The target was adenylate kinase from Bacteroidota.

Target sequence: MFYLVVFGPPGAGKGTQSDKIIEKYGFAHISTGDVFRANMQEKTELGILAQDYINKGELVPDALTIDMLIKEVAKFPDAKGVILDGFPRTVPQAEALDQILAGENQKVDLVLQLDVTEKEVRDRIEQRAKVSGREDDQKAAIVERRIGEYFSKTIHVLPYYQQQNKVVSLNGIGDIDQIFDQISSAIDARI

Starting minibinder sequence: QESPYEEAERQMFLLAQEMARIRRMMEDAGDGDDALDAFGEEEIEELMERIADIYARVFYDDDD

Folding the sequences together gives this model.
């Protein structure tokens, strides 16, 4: 199984590029948020454990979340690759992911960075708000938090994988198809 | 001066407290109140779904 992670701040175009990767390569798309919601709603063994942590006022352990992801990946045995979406977001999460994948004789194979500055991200979000008018204040607050989290924590996952020679950085500003051509080349060289 | 992250965590814990309250009401009513049990179970399921959605949106969802 080829494990692909796409990094970039909110508004960088990760979803658009992931859709194109799925279309061209037939990769499975694993949304961590959707996997988490499903485990909670279906009251799986892992979902019950996760609920117990939340009820105590604690964060869900990374190993528990990774076990949910690995079980979801196992549902796609015929897929050549998988895009992990929403995880890892921190260096401890990346370290835990690598350790657990190694136990499965797997690894993260490629990390794509859509390189966009914080200013450019904020400009894109401001333009979207003008088109749609006044947005829900709750949604705006969540997006602001994620911008801050990306540039304070998540961006540091890149050096962790750069030391392993797994990162390909792309200018996230520009033509969508031209960016995808570079993504295609990076995948083709490593698959 | 609460961050949006802290507000979401607080909302998750308030919902967990409401679930605990509903479970206590069902236990205090005792056996044989099928209508109360069905109502309480439905409310607990709705609260769990909301908690899972809030947690996923805060910690795992990607806006792009």
């Amino acid at each position: 199984m080829f494990y692909l992670v796409v990094f970039g701040p909110p508004g960088a175009g990760k979803g658009t590029q992931s859709d194109k990767i799925i279309e061209k390569y037939g990769f499975a798309h694993i949304s961590t948020g959707d996997v988490f919601r499903a485990n909670m709603q279906e009251k799986t063994e892992l979902g019950i454990l996760a609920q117990d942590y939340i009820n105590k006022g604690e964060l869900v352990p990374d190993a528990l979340t990774i076990d949910m992801l690995i079980k979801e990946v196992a549902k796609f045995p015929d897929a050549k690759g998988v895009i992990l979406d929403g995880f890892p977001r921190t260096v401890p999460q990346a370290e835990a992911l690598d350790q657990i994948l190694a136990g499965e004789n797997q690894k993260v194979d490629l990390v794509l960075q859509l390189d966009v500055t914080e200013k450019e991200v904020r400009d894109r979000i401001e333009q979207r708000a003008k088109v749609s008018g006044r947005e829900d204040d709750q949604k705006a607050a969540i997006v602001e938090r994620r911008i801050g989290e990306y540039f304070s924590k998540t961006i540091h996952v890149l050096p962790y994988y750069q030391q392993q020679n797994k990162v390909v950085s792309l200018n996230g500003i520009g033509d969508i198809d031209q960016i995808f051509d570079q993504i295609s080349s990076a995948i083709d060289a490593r698959i | 001066q609460e961050s949006p992250y802290e507000e979401a965590e607080r909302q998750m814990f308030l919902l967990a407290q409401e679930m605990a309250r509903i479970r206590r009401m069902m236990e205090d009513a005792g056996d044989g109140d099928d209508a109360l049990d069905a109502f309480g179970e439905e409310e607990i399921e709705e609260l769990m779904e909301r908690i899972a959605d809030i947690y996923a949106r805060v910690f795992y969802d990607d806006d792009d």

All structures and binding outcomes described here came from computation rather than measurement.

The first design swapped M to Q at position 48, in the binder's second helix, and computed binding stayed about level. M48 had packed against the target's K43, whereas the polar glutamine only grazed K43 and Q51. Elsewhere, binder M12 picked up target I54 and binder E49 lost its packing on target Q41. The starting sequence remained the template, the best design so far and the base for further swaps.

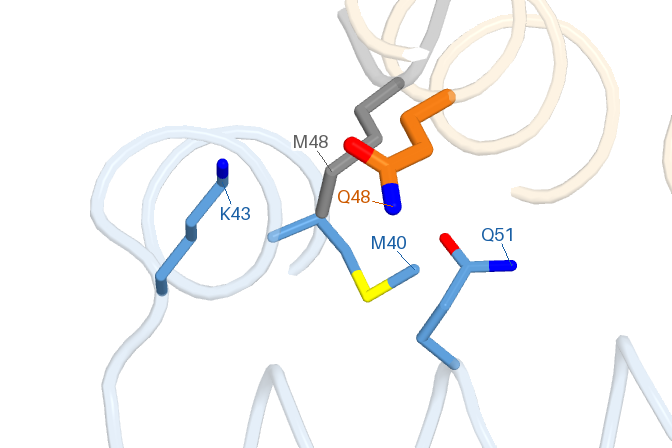
M to Q at binder position 48 near target M40, K43 and Q51, with the old side chain gray, the new one orange and target residues blue. The close-ups each come from a single predicted structure, whose polar contacts are dashed; the discussion ignores those that don't recur across predictions.

Three swaps came together next: F to V at position 13, Y to W at 55 and D to F at 64. Computed binding went down. In the template, F13 lay against target I54 and G57, while Y55 packed among target F36, I54, L59 and V60 and hydrogen-bonded to the V60 backbone. The terminal D64 hydrogen-bonded to the target backbone at G11, G13, K14 and G15, which a phenylalanine side chain cannot do. The variant had no reliable pose, and no single swap could be blamed.

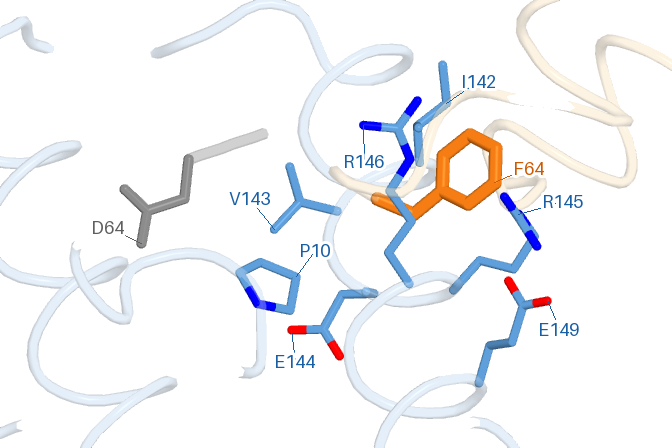
D to F at position 64, laid onto the template's pose, with target P10, I142 to R146 and E149.

The calculation strongly disfavored E to W at position 45 combined with A to Y at 56. Both sites were in the second helix, where E45 had formed a salt bridge with target K43 and A56 had fitted against target G33 and R37. The complex could not be modelled with confidence, but losing a charge pair and crowding a small residue's site were both plausible causes.

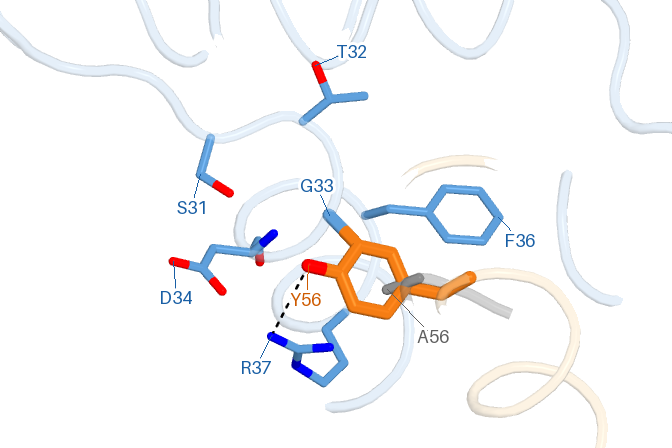
A to Y at position 56, with target S31 to D34, F36 and R37.

With Y to H at position 55, D to Y at 62 and D to N at 63, computed binding went down sharply. Histidine offered a smaller, more polar ring to the hydrophobic patch that Y55 had covered. The tail swaps removed the charges behind two salt bridges, from D62 to target K14 and from D63 to target R146. The variant's placement was uncertain, and these costs could not be separated.

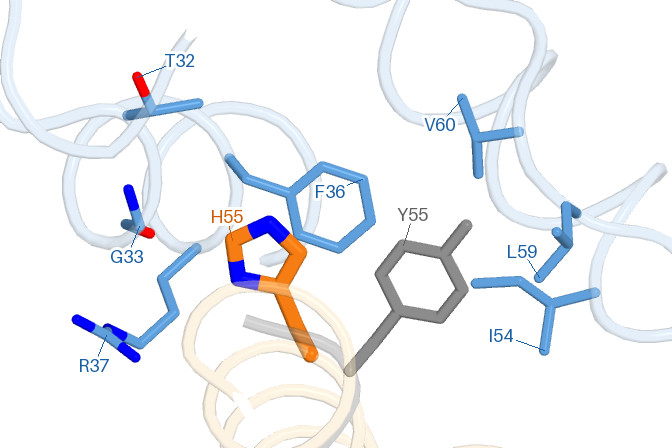
Y to H at position 55, laid onto the template's pose, with target T32, G33, F36, R37, I54, L59 and V60.

Another tail design, D to P at position 63 with D to Q at 64, was disfavored by the calculation. Proline still packed on target R146 but could not keep the salt bridge. Q64 held no stable contact, whereas D64 had nestled against the target's glycine-rich loop around K14. Backbone amides in such loops suit a carboxylate, so neutralizing this residue may have mattered, although the proline could also have redirected the tail.

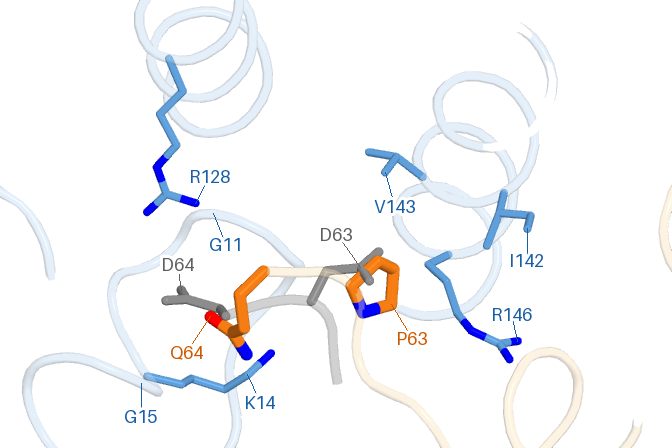
D to P at position 63 and D to Q at 64, with target G11, K14, G15, R128, I142, V143 and R146.

Computed binding went down when V to L at position 58 was paired with D to N at 61. V58, late in the second helix, had only brushed target R89 and R146. D61 had made a salt bridge with target R37 and a backbone hydrogen bond to R89. No dependable pose emerged, leaving either the extra bulk or the lost charge as a possible explanation.

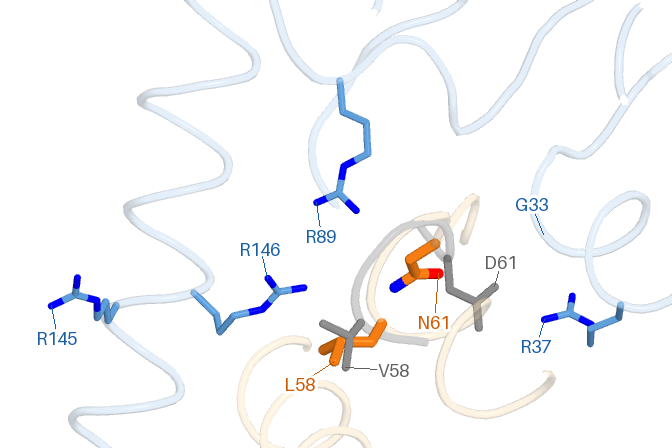
V to L at position 58 and D to N at 61, with target G33, R37, R89, R145 and R146.

On its own, D to N at position 63 left computed binding essentially unchanged. The salt bridge to target R146 disappeared, and the asparagine made only faint contact with target G11, I142 and R146. That bridge therefore seemed dispensable, which shifted suspicion for the earlier sharp drop toward the swaps at 55 and 62. The template stayed as it was.

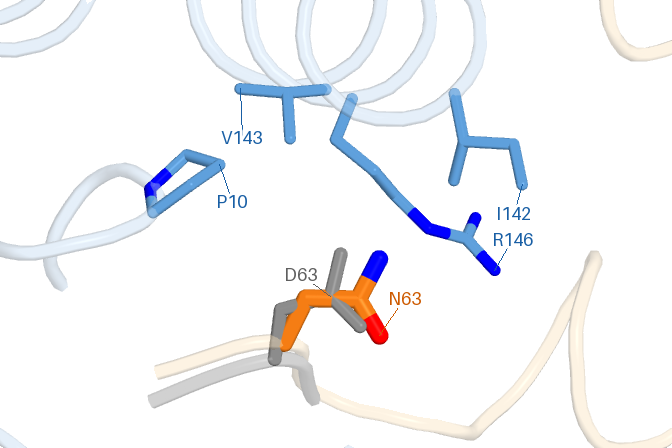
D to N at position 63, with target P10, I142, V143 and R146.

The calculation favored E to D at position 45 together with V to A at 58. The shorter D45 kept the salt bridge to target K43, and A58, like valine, just skimmed target R89 and R146. Binder M12 gained packing on target I54, while binder R57 came close to the like-charged target R37. Smaller side chains might have let the helix settle better, but the contacts gave no clear explanation. Both swaps entered the template.

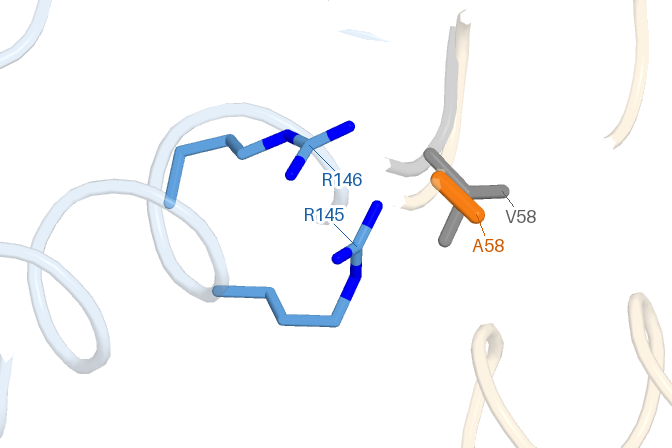
V to A at position 58, with target R145 and R146.

Swapping P to I at position 4, near the start of the first helix, made little difference to computed binding. Proline and isoleucine both packed on target R145, so one nonpolar contact apparently stood in for another. The template kept its proline.

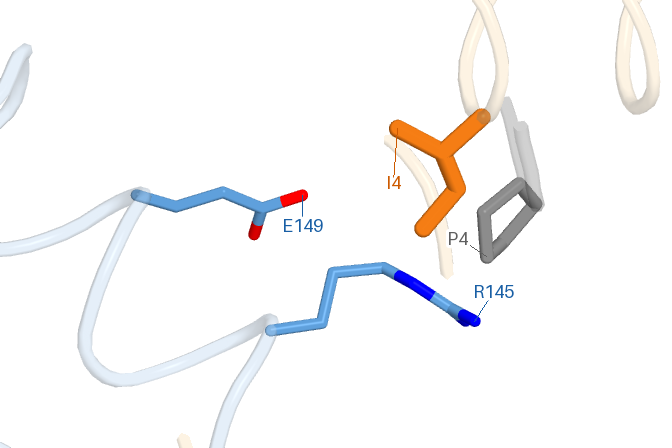
P to I at position 4, with target R145 and E149.

Computed binding also held steady after E to D at position 49. Either acid sat on the second helix only just within reach of target Q41, so shortening the side chain probably had little to disturb. Binder D64 gained packing on target G11 without evident benefit, and the swap was not kept.

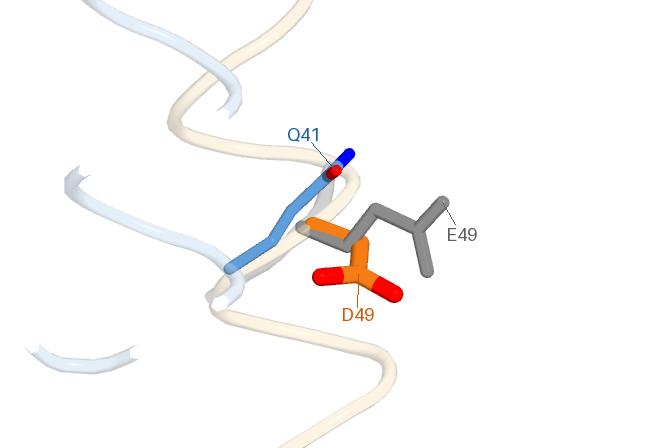
E to D at position 49, with target Q41.

The calculation was indifferent to P to E at position 4. Glutamate preserved the packing on target R145 and added a salt bridge to it. Charge pairs at an exposed edge often gain little because water already solvates both partners, which may have been the case here. The template was unchanged.

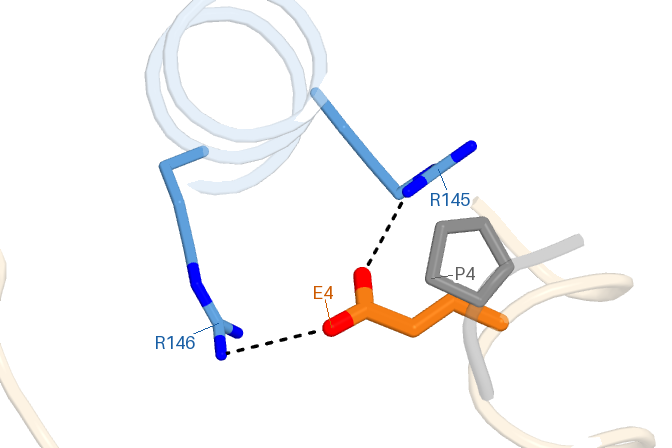
P to E at position 4, with target R145 and R146.

A lone swap of Y to V at position 60 sent computed binding steeply down. At the end of the second helix, Y60 had packed among target T32, G33, F36, T65 and F87 and hydrogen-bonded to T65. The valine variant could not be placed reliably. Its short, branched side chain presumably left this pocket underfilled, and it had no hydroxyl to offer.

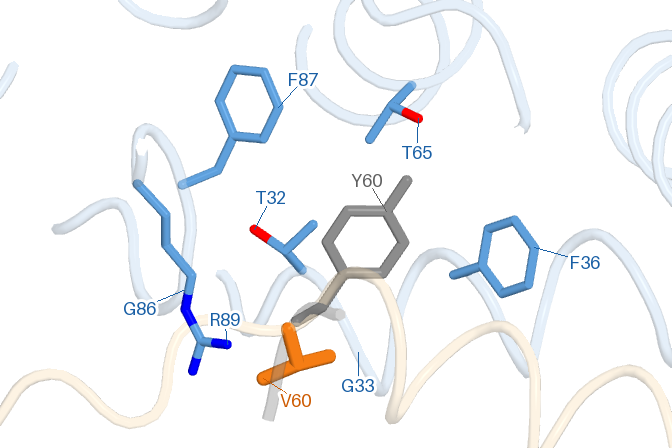
Y to V at position 60, laid onto the template's pose, with target T32, G33, F36, T65, G86, F87 and R89.

The next design combined M to Q at position 48, D to E at 61 and D to P at 63, and computed binding went up. Q48 touched target K43 and Q51 more lightly than methionine had. E61 kept the salt bridge to target R37 and added packing on G33, although it lost the backbone hydrogen bond to R89 and approached the like-charged D34. P63 traded its salt bridge to target R146 for added packing on V143, and binder D62 no longer sat near the acidic target D85. Since Q48 alone had been neutral earlier, a better-seated tail was a plausible explanation, though no swap was isolated here. All three joined the template.

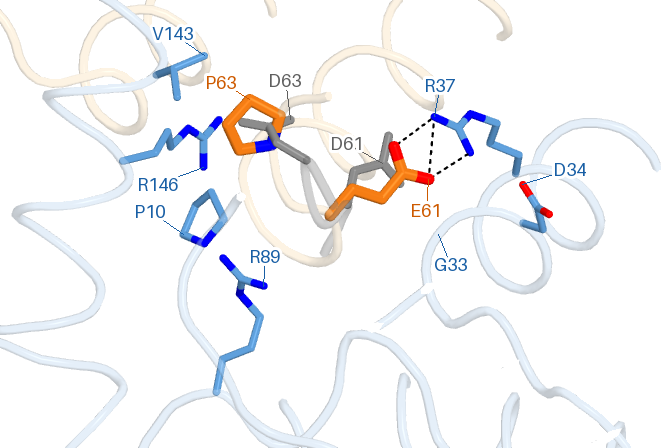
D to E at position 61 and D to P at 63, with target P10, G33, D34, R37, R89, V143 and R146.

Swapping E to L at position 2, P to M at 4 and E to V at 61 was heavily disfavored by the calculation. E2 had made only glancing contact with target R145, and P4 with R145 and E149. E61 had paired with target R37, which valine could not do. The pose was unreliable, but this was the second design to decline when position 61 lost its acid, both times alongside other swaps.

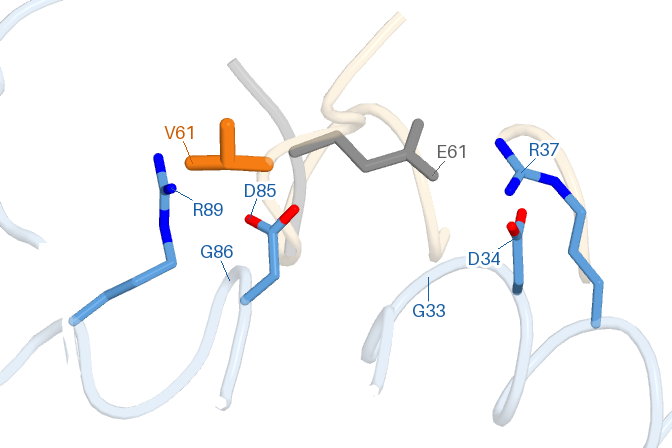
E to V at position 61, laid onto the template's pose, with target G33, D34, R37, D85, G86 and R89.

Computed binding went far down with Y to N at position 60. Asparagine could form hydrogen bonds, but it lacked the ring that had packed around target F36 and F87 and probably the reach to meet T65. As with valine, no trustworthy pose was found. Neither a small polar nor a small nonpolar residue had sufficed, suggesting that the pocket needed tyrosine's size, perhaps along with its hydroxyl.

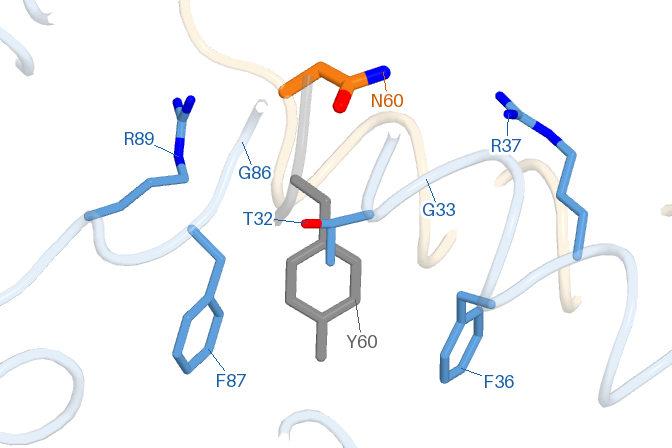
Y to N at position 60, laid onto the template's pose, with target T32, G33, F36, R37, G86, F87 and R89.

When P to I at position 4 was tried on the current template, computed binding went up. Proline had by now only grazed target R145 and E149, whereas isoleucine packed against R145 and R146, whose long side chains offer nonpolar surface. Binder E7 also gained a salt bridge to target R145, and binder Q48 hydrogen-bonded to target K43 and packed on Q51. The same swap had been neutral when proline already packed on R145, so its value apparently depended on the rest of the binder. It was kept.

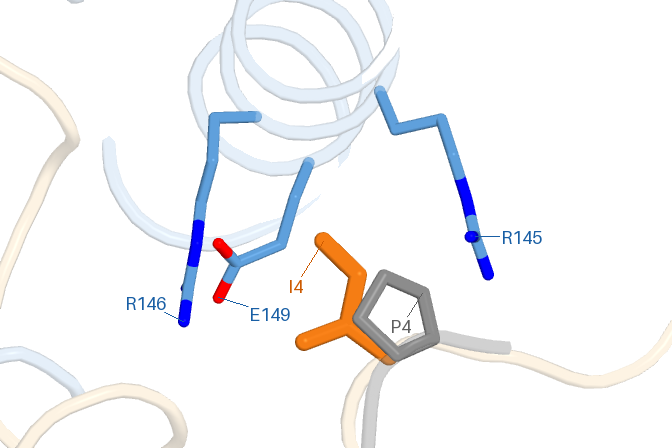
P to I at position 4, with target R145, R146 and E149.

That design was the best overall, with a confidently modelled interface and computed binding far above the start. It carried I4, D45, Q48, A58, E61 and P63.

Final sequence: QESIYEEAERQMFLLAQEMARIRRMMEDAGDGDDALDAFGEEEIDELQERIADIYARAFYEDPD

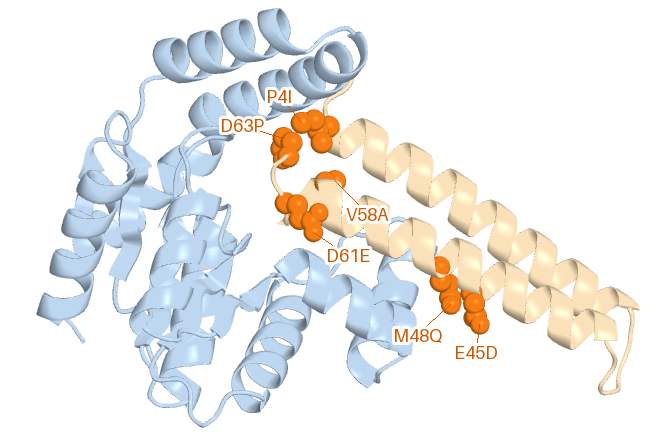
The final complex, with the target pale blue, the binder pale orange and side chains that differ from the start as orange spheres.

The predictions favored a binder anchored by its second helix. The clearest requirement was tyrosine at 60, filling the pocket of target T32, G33, F36, T65 and F87 and hydrogen-bonding to T65. Binder Y55, supported by M12, I51 and F59, covered the hydrophobic surface around target I54 and L59. Designs with tryptophan or histidine at 55 lost ground, though always with other swaps present. Alanine suited positions 56 and 58, where larger residues appeared only in disfavored combinations.

Around this core, the predictions favored acids facing the target's basic residues: binder D45 at K43, D53 and E61 at R37, D62 at K14 and R89, and E7 at R145. Not every charge pair counted. Proline at 63 and isoleucine at 4 served through packing near target R146, and the role of binder D64 remained uncertain, since it had no clear contact in the final model. The main thing to avoid was shrinking Y60. On weaker evidence from combined swaps, the predictions also argued against replacing Y55, adding bulk at 56 or 58, and removing the acids at 45, 61, 62 or 64.